The target was NIF3 1, a bacterial protein, represented here by a sequence that may be just one of its domains. The site was a glutamate-rich helical surface with neighboring strands and loops, and the binder was an antibody Fv.

Target sequence: MYKLNFFVPLEDKESVKEALFSIGVGRYEKYESCSFETLGAGQFKPIKDANPYIGKVNKLEKVQEYKVEMICSDELIKEAIKVLKESHPYEEVAYEVFKMEEF

Starting Fv: VH: EVQLVQSGAEVKKPGDSLKISCKGSGYTFTKSWIGWVRQKPGKGLEWMGIIYTGISSTRYSPSSLGQVSISVDKSISTAYLQWSSLKASDTAMYYCARKLFGPEVPPDEKNQWYWGQGTLVTVSS VL: QSVLTQPPSVSAAPGQKVTISCSGSNSNIGLARVSWYQQLPETAPKLLIYETNKRPSGIPDRFSGSKSGTSATLGITGLQTGDEADYYCGTFDVSSDTRVFGTGTKVTVL

In silico complex, binder last:
């Protein structure tokens, strides 16, 4: 089982979540559409050859965004990453994937 | 060239059903949001709801929830706004708007709502 | 329903400057980027400002946008008779998870 984390603009959060839920991400036992989200401040500085969605090359940008966390099965994780990239407004999607250990 | 073309003006009576359309062209329809905006006579603009065309996911404003239905037909790149029973208070201009996203959107079109021409709906006895 | 508050009207002579305020809250203007729309008489709204302070192609630089705290401002310099219109601010409201418009401001050129 994997934990999928991604970062998304305020108004795009629900559409990306629904895209992932629609393929079965966020299902655990008798529950579906499971996620956790945190509103936060992200920052970045686009560098040479970037095509930023927000901001300008060589300028530090600070934005309000959500970090969204979901559980994802082993068989879905590759498709989940594909759906995430297709539903996300950014050219370069910030995401993380962690293998969950059981004890 | 990106275009949003809405269906023509409608004159209806209270209790009638109605489905108005918004056809997009010149872009990847499934990589967009379509929203509907109402403007009652002499009043301001009001978002009714939006739909993510990729999976037909809808979000309604509180005032529109349960009052109208927003849908898409991906095969003809068309969004719809539909009433099952019109009221005189539904008399308004209805605009569709779209916002593109994804890696193929030109930089000068990102994060921008583009508007259709409007559909005037008149509901009177 | 969440609404952004604008003055009902503003007026100035040709060549002058007007500013239009848009007052919101921490759940909308305080967090989200602001757009401005111009609606000429009997026409569809036109995007004037996006991402708080950016102009689409074809919008002259005499239109400017900014925000501070929970308030946004549209500035129009070099006022022309063709600028007579209704102006609306718009943004995303996090608490209701919806988009909202301002109440609208009629600009009159004297």
């Amino acid at each position: 089982m994997y934990k999928l984390n991604f970062f998304v603009p305020l108004e795009d959060k629900e559409s990306v979540k629904e895209a992932l839920f629609s393929i079965g991400v966020g299902r655990y036992e008798k529950y579906e559409s499971c996620s956790f989200e945190t509103l936060g401040a992200g920052q970045f500085k686009p560098i040479k050859d970037a095509n930023p969605y927000i901001g300008k090359v060589n300028k530090l940008e600070k934005v309000q965004e959500y970090k969204v966390e979901m559980i994802c099965s082993d068989e879905l994780i590759k498709e989940a990453i594909k759906v995430l990239k297709e539903s996300h407004p950014y050219e370069e999607v910030a995401y993380e994937v962690f293998k969950m250990e059981e004890f | 060239e990106v275009q949003l073309v809405q269906s023509g003006a409608e004159v209806k009576k209270p209790g009638d059903s109605l489905k108005i359309s918004c056809k997009g062209s010149g872009y990847t329809f499934t990589k967009s949001w379509i929203g509907w905006v109402r403007q009652k006579p002499g009043k301001g603009l009001e978002w009714m709801g939006i739909i993510y065309t990729g999976i037909s996911s809808t979000r309604y404003s509180p005032s529109s929830l349960g009052q109208v239905s927003i849908s898409v037909d991906k095969s003809i790149s068309t969004a719809y706004l539909q009433w099952s029973s019109l009221k005189a208070s539904d008399t308004a201009m209805y605009y569709c708007a779209r916002k593109l996203f994804g890696p193929e959107v030109p930089p000068d079109e990102k994060n921008q709502w583009y508007w259709g021409q409007g559909t005037l709906v008149t509901v009177s006895s | 329903q969440s609404v952004l508050t604008q003055p009902p009207s503003v007026s100035a002579a040709p060549g002058q400057k007007v500013t239009i305020s848009c007052s919101g809250s921490n759940s909308n203007i305080g967090l989200a980027r602001v757009s401005w729309y111009q609606q000429l008489p009997e026409t569809a709204p036109k995007l004037l400002i996006y991402e708080t302070n950016k102009r689409p192609s074809g919008i002259p630089d005499r239109f400017s946008g900014s925000k501070s705290g929970t308030s946004a401002t549209l500035g129009i310099t070099g006022l022309q008779t063709g600028d007579e219109a209704d102006y609306y601010c718009g943004t995303f409201d996090v608490s209701s998870d919806t988009r909202v418009f301002g109440t609208g401001t009629k600009v009159t050129v004297l």

Binder residues are marked VH or VL and numbered sequentially along each chain, not by an antibody numbering scheme. All structures and binding effects were computational predictions, with no experimental measurement behind them.

In the starting model, VH Trp33, Tyr52, Ile55 and Ser57 faced the target helix carrying Ser15, Glu18 and Ala19. VH Lys99 and VL Arg99 formed salt bridges with target Glu11, while CDR-H3 also reached the loop residues Tyr53, His88 and Pro89. This design was the initial reference, and each variant was built from and compared with the reference of the moment.

Combining VH p.Phe101Ser with VL p.Leu31Phe reduced predicted binding. VH Phe101 in CDR-H3 had rested against target His88 and Pro89, and VL Leu31 in CDR-L1 against Leu39 and Gln64. The variant could not be placed reliably, so the lost ring and the added bulk were only possible causes.

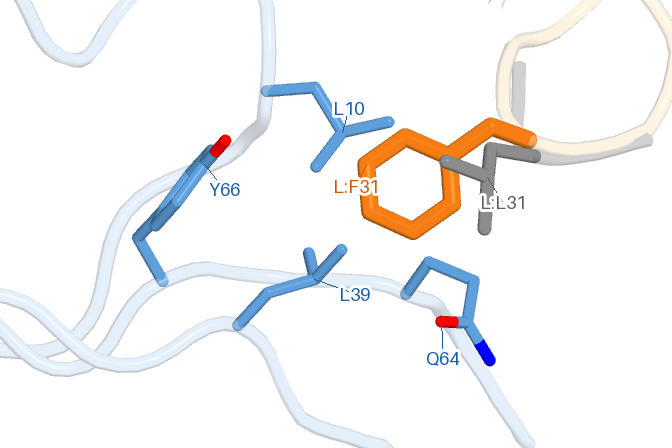
VL p.Leu31Phe is overlaid on the reference pose near target Leu10, Leu39, Gln64 and Tyr66, with the old side chain gray, the new one orange and target residues blue. The close-ups each come from a single predicted structure, whose polar contacts are dashed; the text follows the consensus of the predictions, so the two can differ.

VH p.Lys110Arg with VL p.Val94His underperformed in silico. VH Lys110 had lain against target Tyr53, while VL Val94 in CDR-L3 only grazed Leu10 and Tyr66. A polar imidazole may have suited that hydrophobic spot poorly, but the new pose was too uncertain to tell.

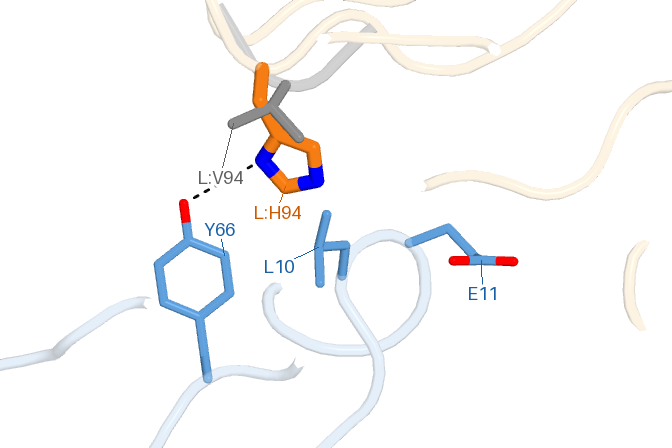
VL p.Val94His is shown with target Leu10, Glu11 and Tyr66.

The calculation disfavored VH p.Ser57Asn plus VL p.Asp97His. VH Ser57 in CDR-H2 had hydrogen-bonded to target Glu18, and VL Asp97 had sat at the fringe of Glu14. Removing an acid near a glutamate might seem helpful, yet no dependable pose emerged to explain the result.

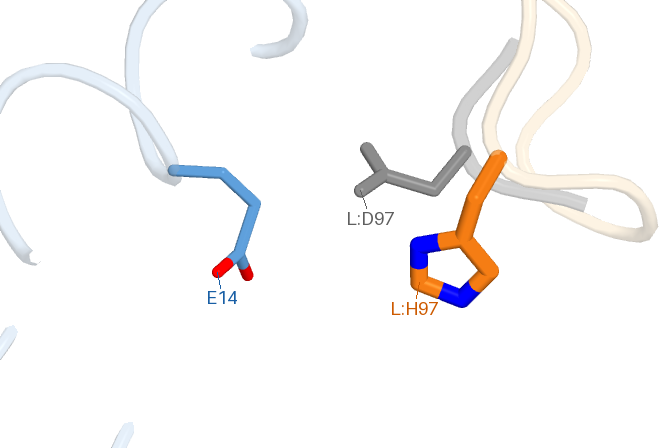
VL p.Asp97His is overlaid on the reference pose beside target Glu14.

VL p.Ala32Gln and VL p.Arg99Phe were together predicted to be deleterious. VL Ala32 had only brushed target Leu10, whereas VL Arg99 in CDR-L3 had paired with Glu11. The variant's placement was uncertain, but phenylalanine could not have supplied that salt bridge.

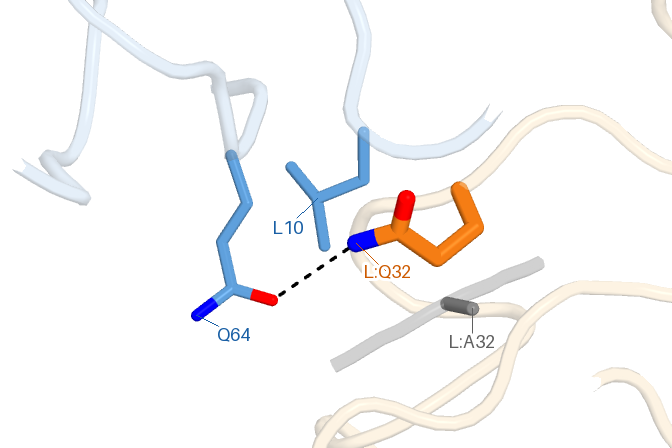
VL p.Ala32Gln is shown with target Leu10 and Gln64.

With VH p.Tyr52Phe and VH p.Ser57Thr, predicted binding was reduced. These CDR-H2 positions had contacted target Ser15 and Glu18, respectively. Both substitutions were conservative, removing a hydroxyl and adding a methyl group, and without a trustworthy pose the decline went unexplained.

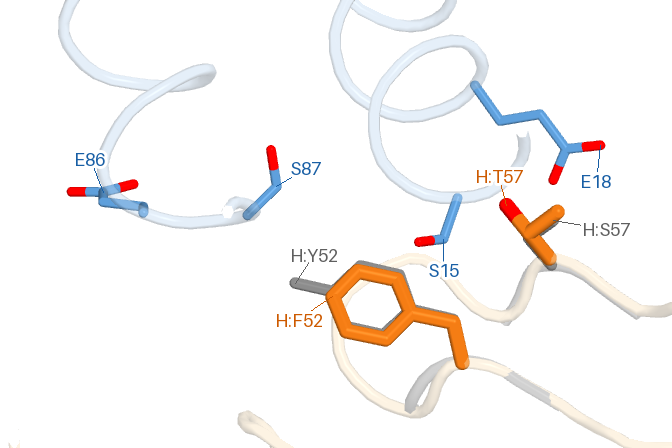
VH p.Tyr52Phe and p.Ser57Thr are overlaid on the reference pose near target Ser15, Glu18, Glu86 and Ser87.

VH p.Ser57Phe with VH p.Lys99Arg improved predicted binding and became the reference. The pose shifted, and VH Phe57 gave up the hydrogen bond to target Glu18 to lie across Glu14, Ser15 and Glu18. A flat ring can cover the methylene groups of glutamates while leaving their charged tips in solvent. In CDR-H3, VH Arg99 formed salt bridges with both target Glu11 and Asp12, where lysine had reached only Glu11. Either substitution, or both, could have produced the gain.

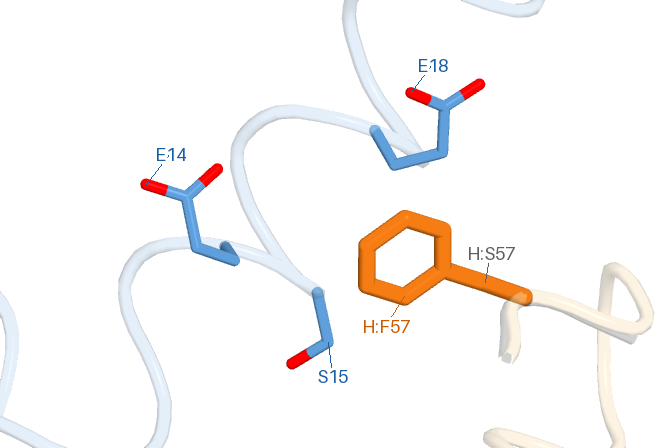
VH p.Ser57Phe is shown with target Glu14, Ser15 and Glu18.

Pairing VH p.Phe57Arg with VL p.Arg99Leu sharply reduced predicted binding, and no reliable pose was found. The variant had discarded both the ring over the target helix and the VL salt bridge to target Glu11. A new positive charge near target Glu14 and Glu18 apparently did not compensate.

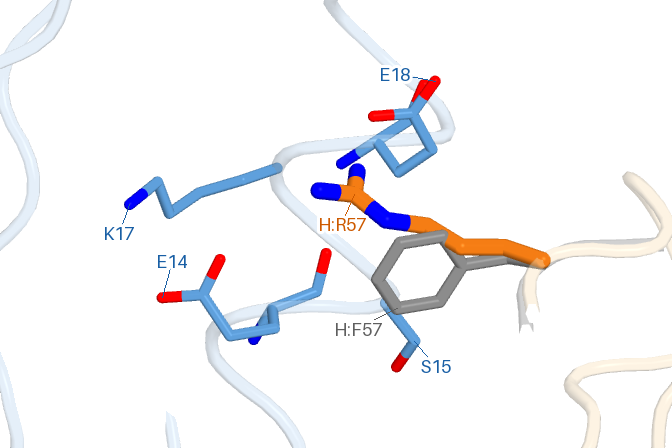
VH p.Phe57Arg is overlaid on the reference pose near target Glu14, Ser15, Lys17 and Glu18.

The variant carrying VH p.Trp33Tyr and VH p.Tyr52Gln outperformed the reference by a wide margin in silico and replaced it. VH Tyr33 in CDR-H1 kept the tryptophan's contact with target Ser15 and added a hydrogen bond to Asp12, a good partner for a phenolic hydroxyl. VH Gln52 still touched target Ser15, and VH Arg59 newly leaned on Glu14. The smaller side chains may have let the helix settle more snugly, though their contributions were not separated.

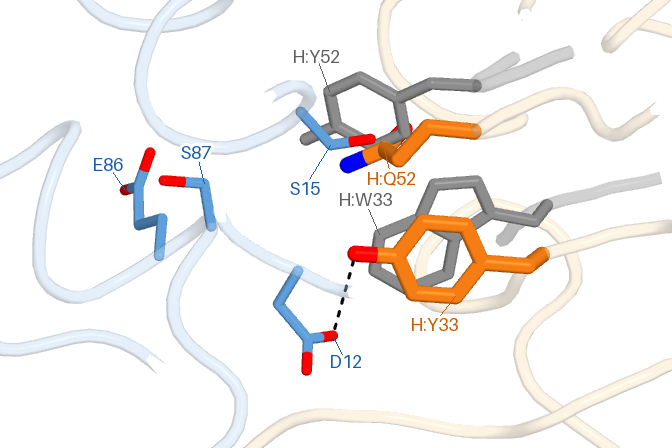
VH p.Trp33Tyr and p.Tyr52Gln are shown with target Asp12, Ser15, Glu86 and Ser87.

VH p.Phe57Ile together with VL p.Arg33Lys was strongly disfavored by the calculation. VH Ile57 reached target Ser15 and Glu18 but not Glu14, and VH Ile55 lost Glu18 and Ala19. VL Lys33 kept none of the arginine's faint contacts around target Ile54 and Val63. VH Gln52 gained hydrogen bonds to target Ser15 and the Ser87 backbone, but these seemed not to offset the thinner cover over the helix.

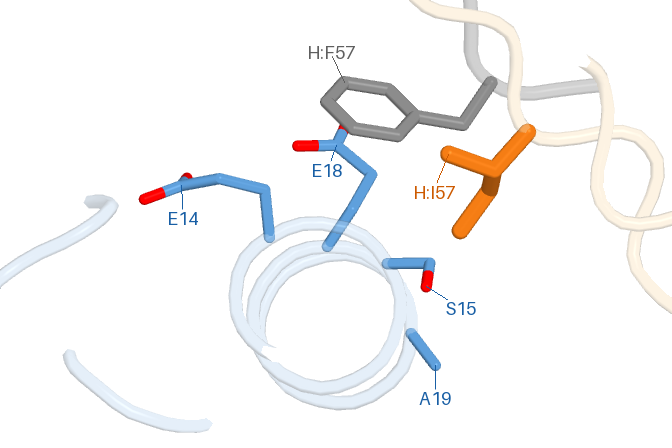
VH p.Phe57Ile is shown with target Glu14, Ser15, Glu18 and Ala19.

VH p.Lys110Phe and VH p.Asn111Met were jointly predicted to be beneficial, giving a new reference. These CDR-H3 residues had touched target Tyr53 and made hydrogen bonds, the lysine to the Asn51 backbone and the asparagine, through its own backbone, to Tyr53. Now VH Phe110 nestled against target Tyr53, Ile54 and Tyr90, and VH Met111 against Pro9 and Pro89. Burying this aromatic, proline-rich patch plausibly outweighed the lost bonds. Elsewhere, VH Lys31 traded a backbone hydrogen bond for a salt bridge with target Glu86, the VH Val105 backbone bonded to Tyr53, and VH Phe101 left Pro89.

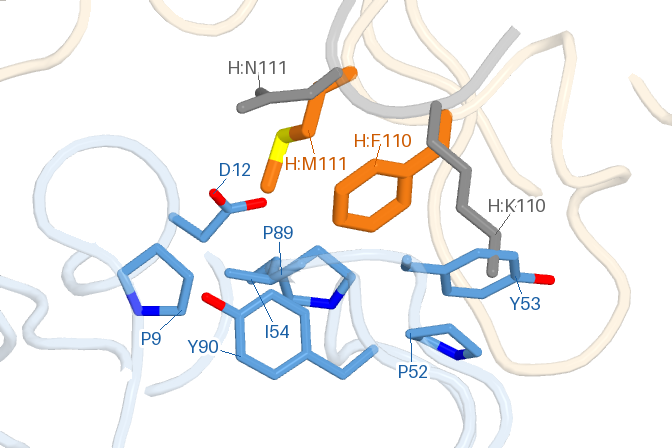
VH p.Lys110Phe and p.Asn111Met are shown with target residues including Pro9, Tyr53, Ile54, Pro89 and Tyr90.

Predicted binding fell steeply with VH p.Arg59Gly and VL p.Arg99Leu. VH Arg59 in CDR-H2 had bonded to the target Glu11 backbone and lain along Glu14, whereas glycine made no lasting contact. VL Leu99 merely skimmed target Glu11, with no salt bridge, and VL Asp97 ended up close to the like-charged Glu14. Taking both arginines from so acidic a surface probably spoiled the charge match.

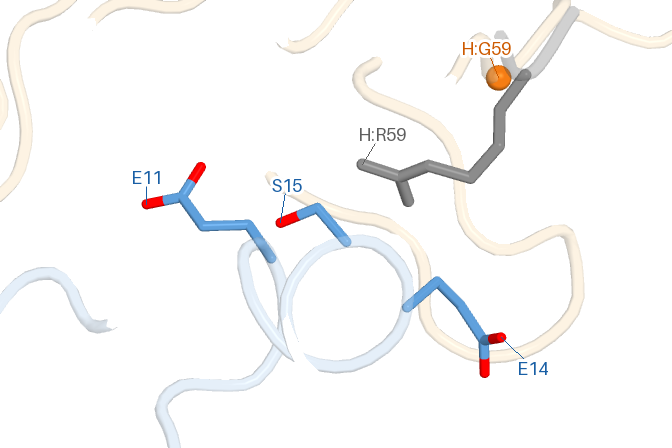
VH p.Arg59Gly is shown with target Glu11, Glu14 and Ser15.

VH p.Phe57Glu plus VL p.Arg33Trp underperformed in silico. VH Glu57 retained target Ser15 and Glu18 but lost Glu14, and it put a negative charge among acids. VL Trp33 made firmer contact with target Ile54 than arginine had. However, the VH Lys31 salt bridge to target Glu86 and the backbone bond between VH Gly102 and target His88 both disappeared.

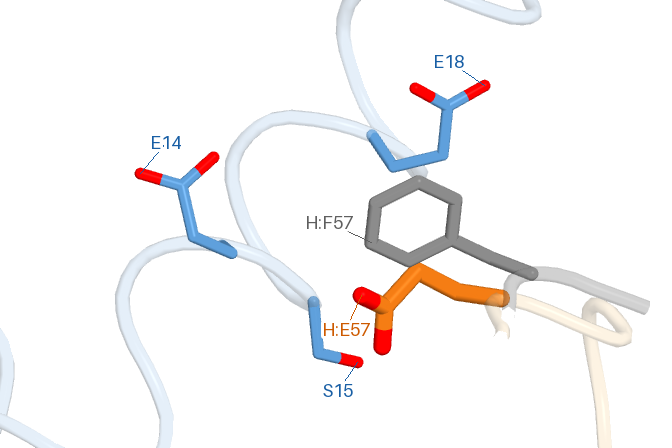
VH p.Phe57Glu is shown with target Glu14, Ser15 and Glu18.

The calculation disfavored the combination of VH p.Phe57Tyr and VH p.Phe101Leu. VH Tyr57 covered the same helix residues as phenylalanine, while VH Leu101 touched target Pro89 instead of Glu86 and Ser87. VH Arg99 regained its salt bridge to target Glu11, but VH Lys31 lost its own to Glu86, and VH Gln52 and Arg59 lost helix contacts. The leucine was the likelier cause, although the added hydroxyl could not be excluded.

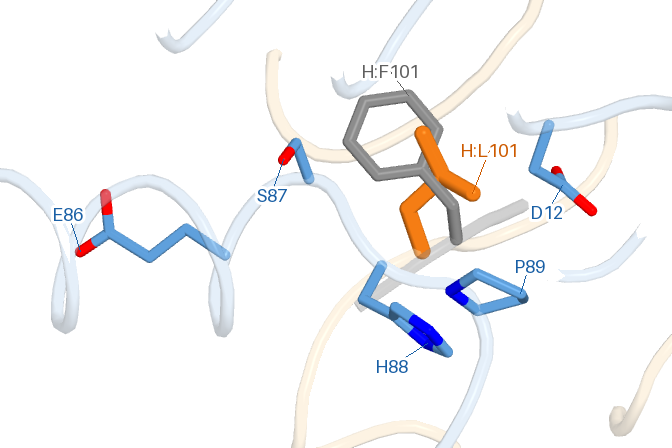
VH p.Phe101Leu is shown with target Asp12, Glu86, Ser87, His88 and Pro89.

VH p.Phe101Ser with VL p.Lys54Ser was predicted to be strongly deleterious. VH Ser101 scarcely reached target Glu86 and Ser87, which the ring had covered, and the VH Lys31 salt bridge was again lost. In CDR-L2, VL Ser54 gave up the lysine's light contact with target Tyr53, Ile54 and Gly55. Losing the ring probably mattered more, as the lysine had been peripheral.

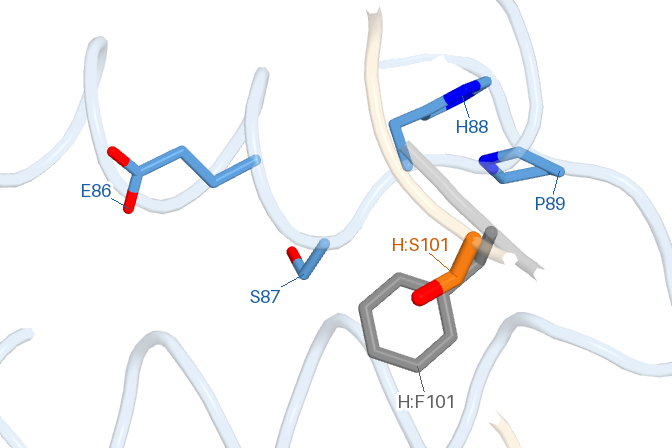
VH p.Phe101Ser is shown with target Glu86, Ser87, His88 and Pro89.

Introducing VH p.Ile55Tyr and VL p.Val94Leu greatly reduced predicted binding. VH Tyr55 kept target Ala19 but exchanged Glu18 for Ser87, and VL Leu94 contacted Tyr66 in place of Leu10. VH Lys31, Gln52 and Arg59 also lost interactions, suggesting that one or both of the larger side chains disturbed the fit.

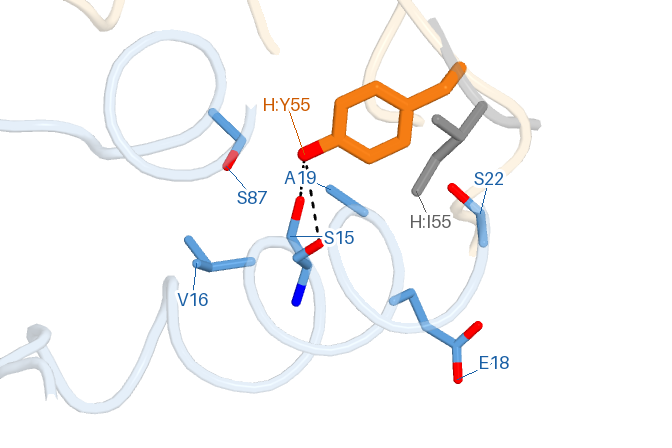
VH p.Ile55Tyr is shown with target residues including Ser15, Glu18, Ala19 and Ser87.

VH p.Tyr33Trp combined with VH p.Phe57Leu underperformed badly in silico. The restored tryptophan touched target Ser15 but made no hydrogen bond to Asp12, and VH Leu57, like isoleucine before it, missed Glu14. VH Ile55 lost target Glu18, VH Arg59 its bond to the Glu11 backbone, and VH Lys31 its salt bridge. The grip on the helix appeared to loosen at several points.

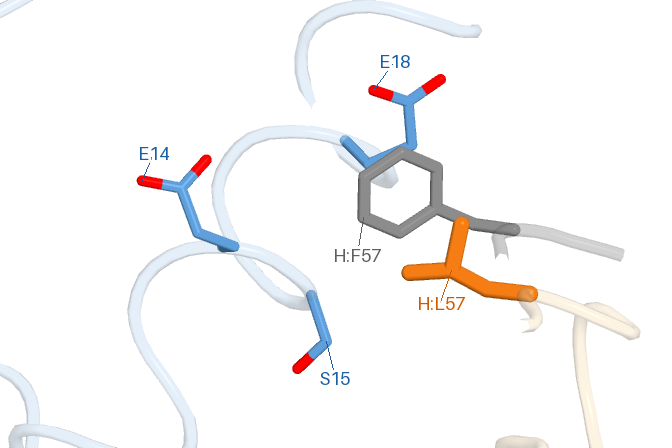
VH p.Phe57Leu is shown with target Glu14, Ser15 and Glu18.

The best design overall carried VH p.Trp33Tyr, p.Tyr52Gln, p.Ser57Phe, p.Lys99Arg, p.Lys110Phe and p.Asn111Met, with VL unchanged. Its predicted binding was far better than that of the starting Fv, and its interface was modelled with confidence.

Final Fv: VH: EVQLVQSGAEVKKPGDSLKISCKGSGYTFTKSYIGWVRQKPGKGLEWMGIIQTGISFTRYSPSSLGQVSISVDKSISTAYLQWSSLKASDTAMYYCARRLFGPEVPPDEFMQWYWGQGTLVTVSS VL: QSVLTQPPSVSAAPGQKVTISCSGSNSNIGLARVSWYQQLPETAPKLLIYETNKRPSGIPDRFSGSKSGTSATLGITGLQTGDEADYYCGTFDVSSDTRVFGTGTKVTVL

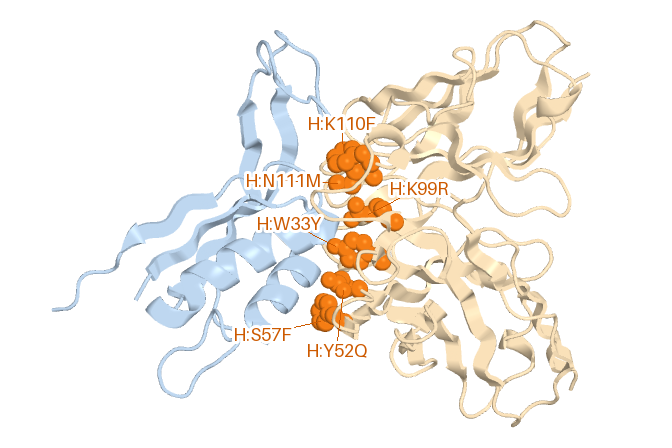
The final complex is shown with the target pale blue, the binder pale orange and the side chains that differ from the start as orange spheres.

Because substitutions always came in pairs, the preferences at single positions remained inferences. Against the acidic helix, the predictions favored arginines at VH 59, VH 99 and VL 99 to meet target Glu11, Asp12 and Glu14, along with a tyrosine at VH 33 to bond to Asp12. They favored a flat aromatic ring at VH 57 spanning target Glu14, Ser15 and Glu18, next to the smaller VH Gln52 and Ile55. Around the loops, they favored hydrophobic side chains at VH 110 and 111 for target Pro9, Tyr53, Ile54, Pro89 and Tyr90, and a ring at VH 101 by Glu86 and Ser87, with VH Lys31 pairing with Glu86. VL Leu31, Phe92 and Val94 supplied nonpolar contacts around target Leu10 and Leu39.

The calculations disfavored variants that removed the arginines facing target Glu11, put a charged or aliphatic residue at VH 57, shrank VH 101, or enlarged VH 55, VL 31 or VL 94. Overall, they favored positive charge for the target's acids, a ring across its helix and hydrophobic cover for its tyrosine- and proline-rich loops.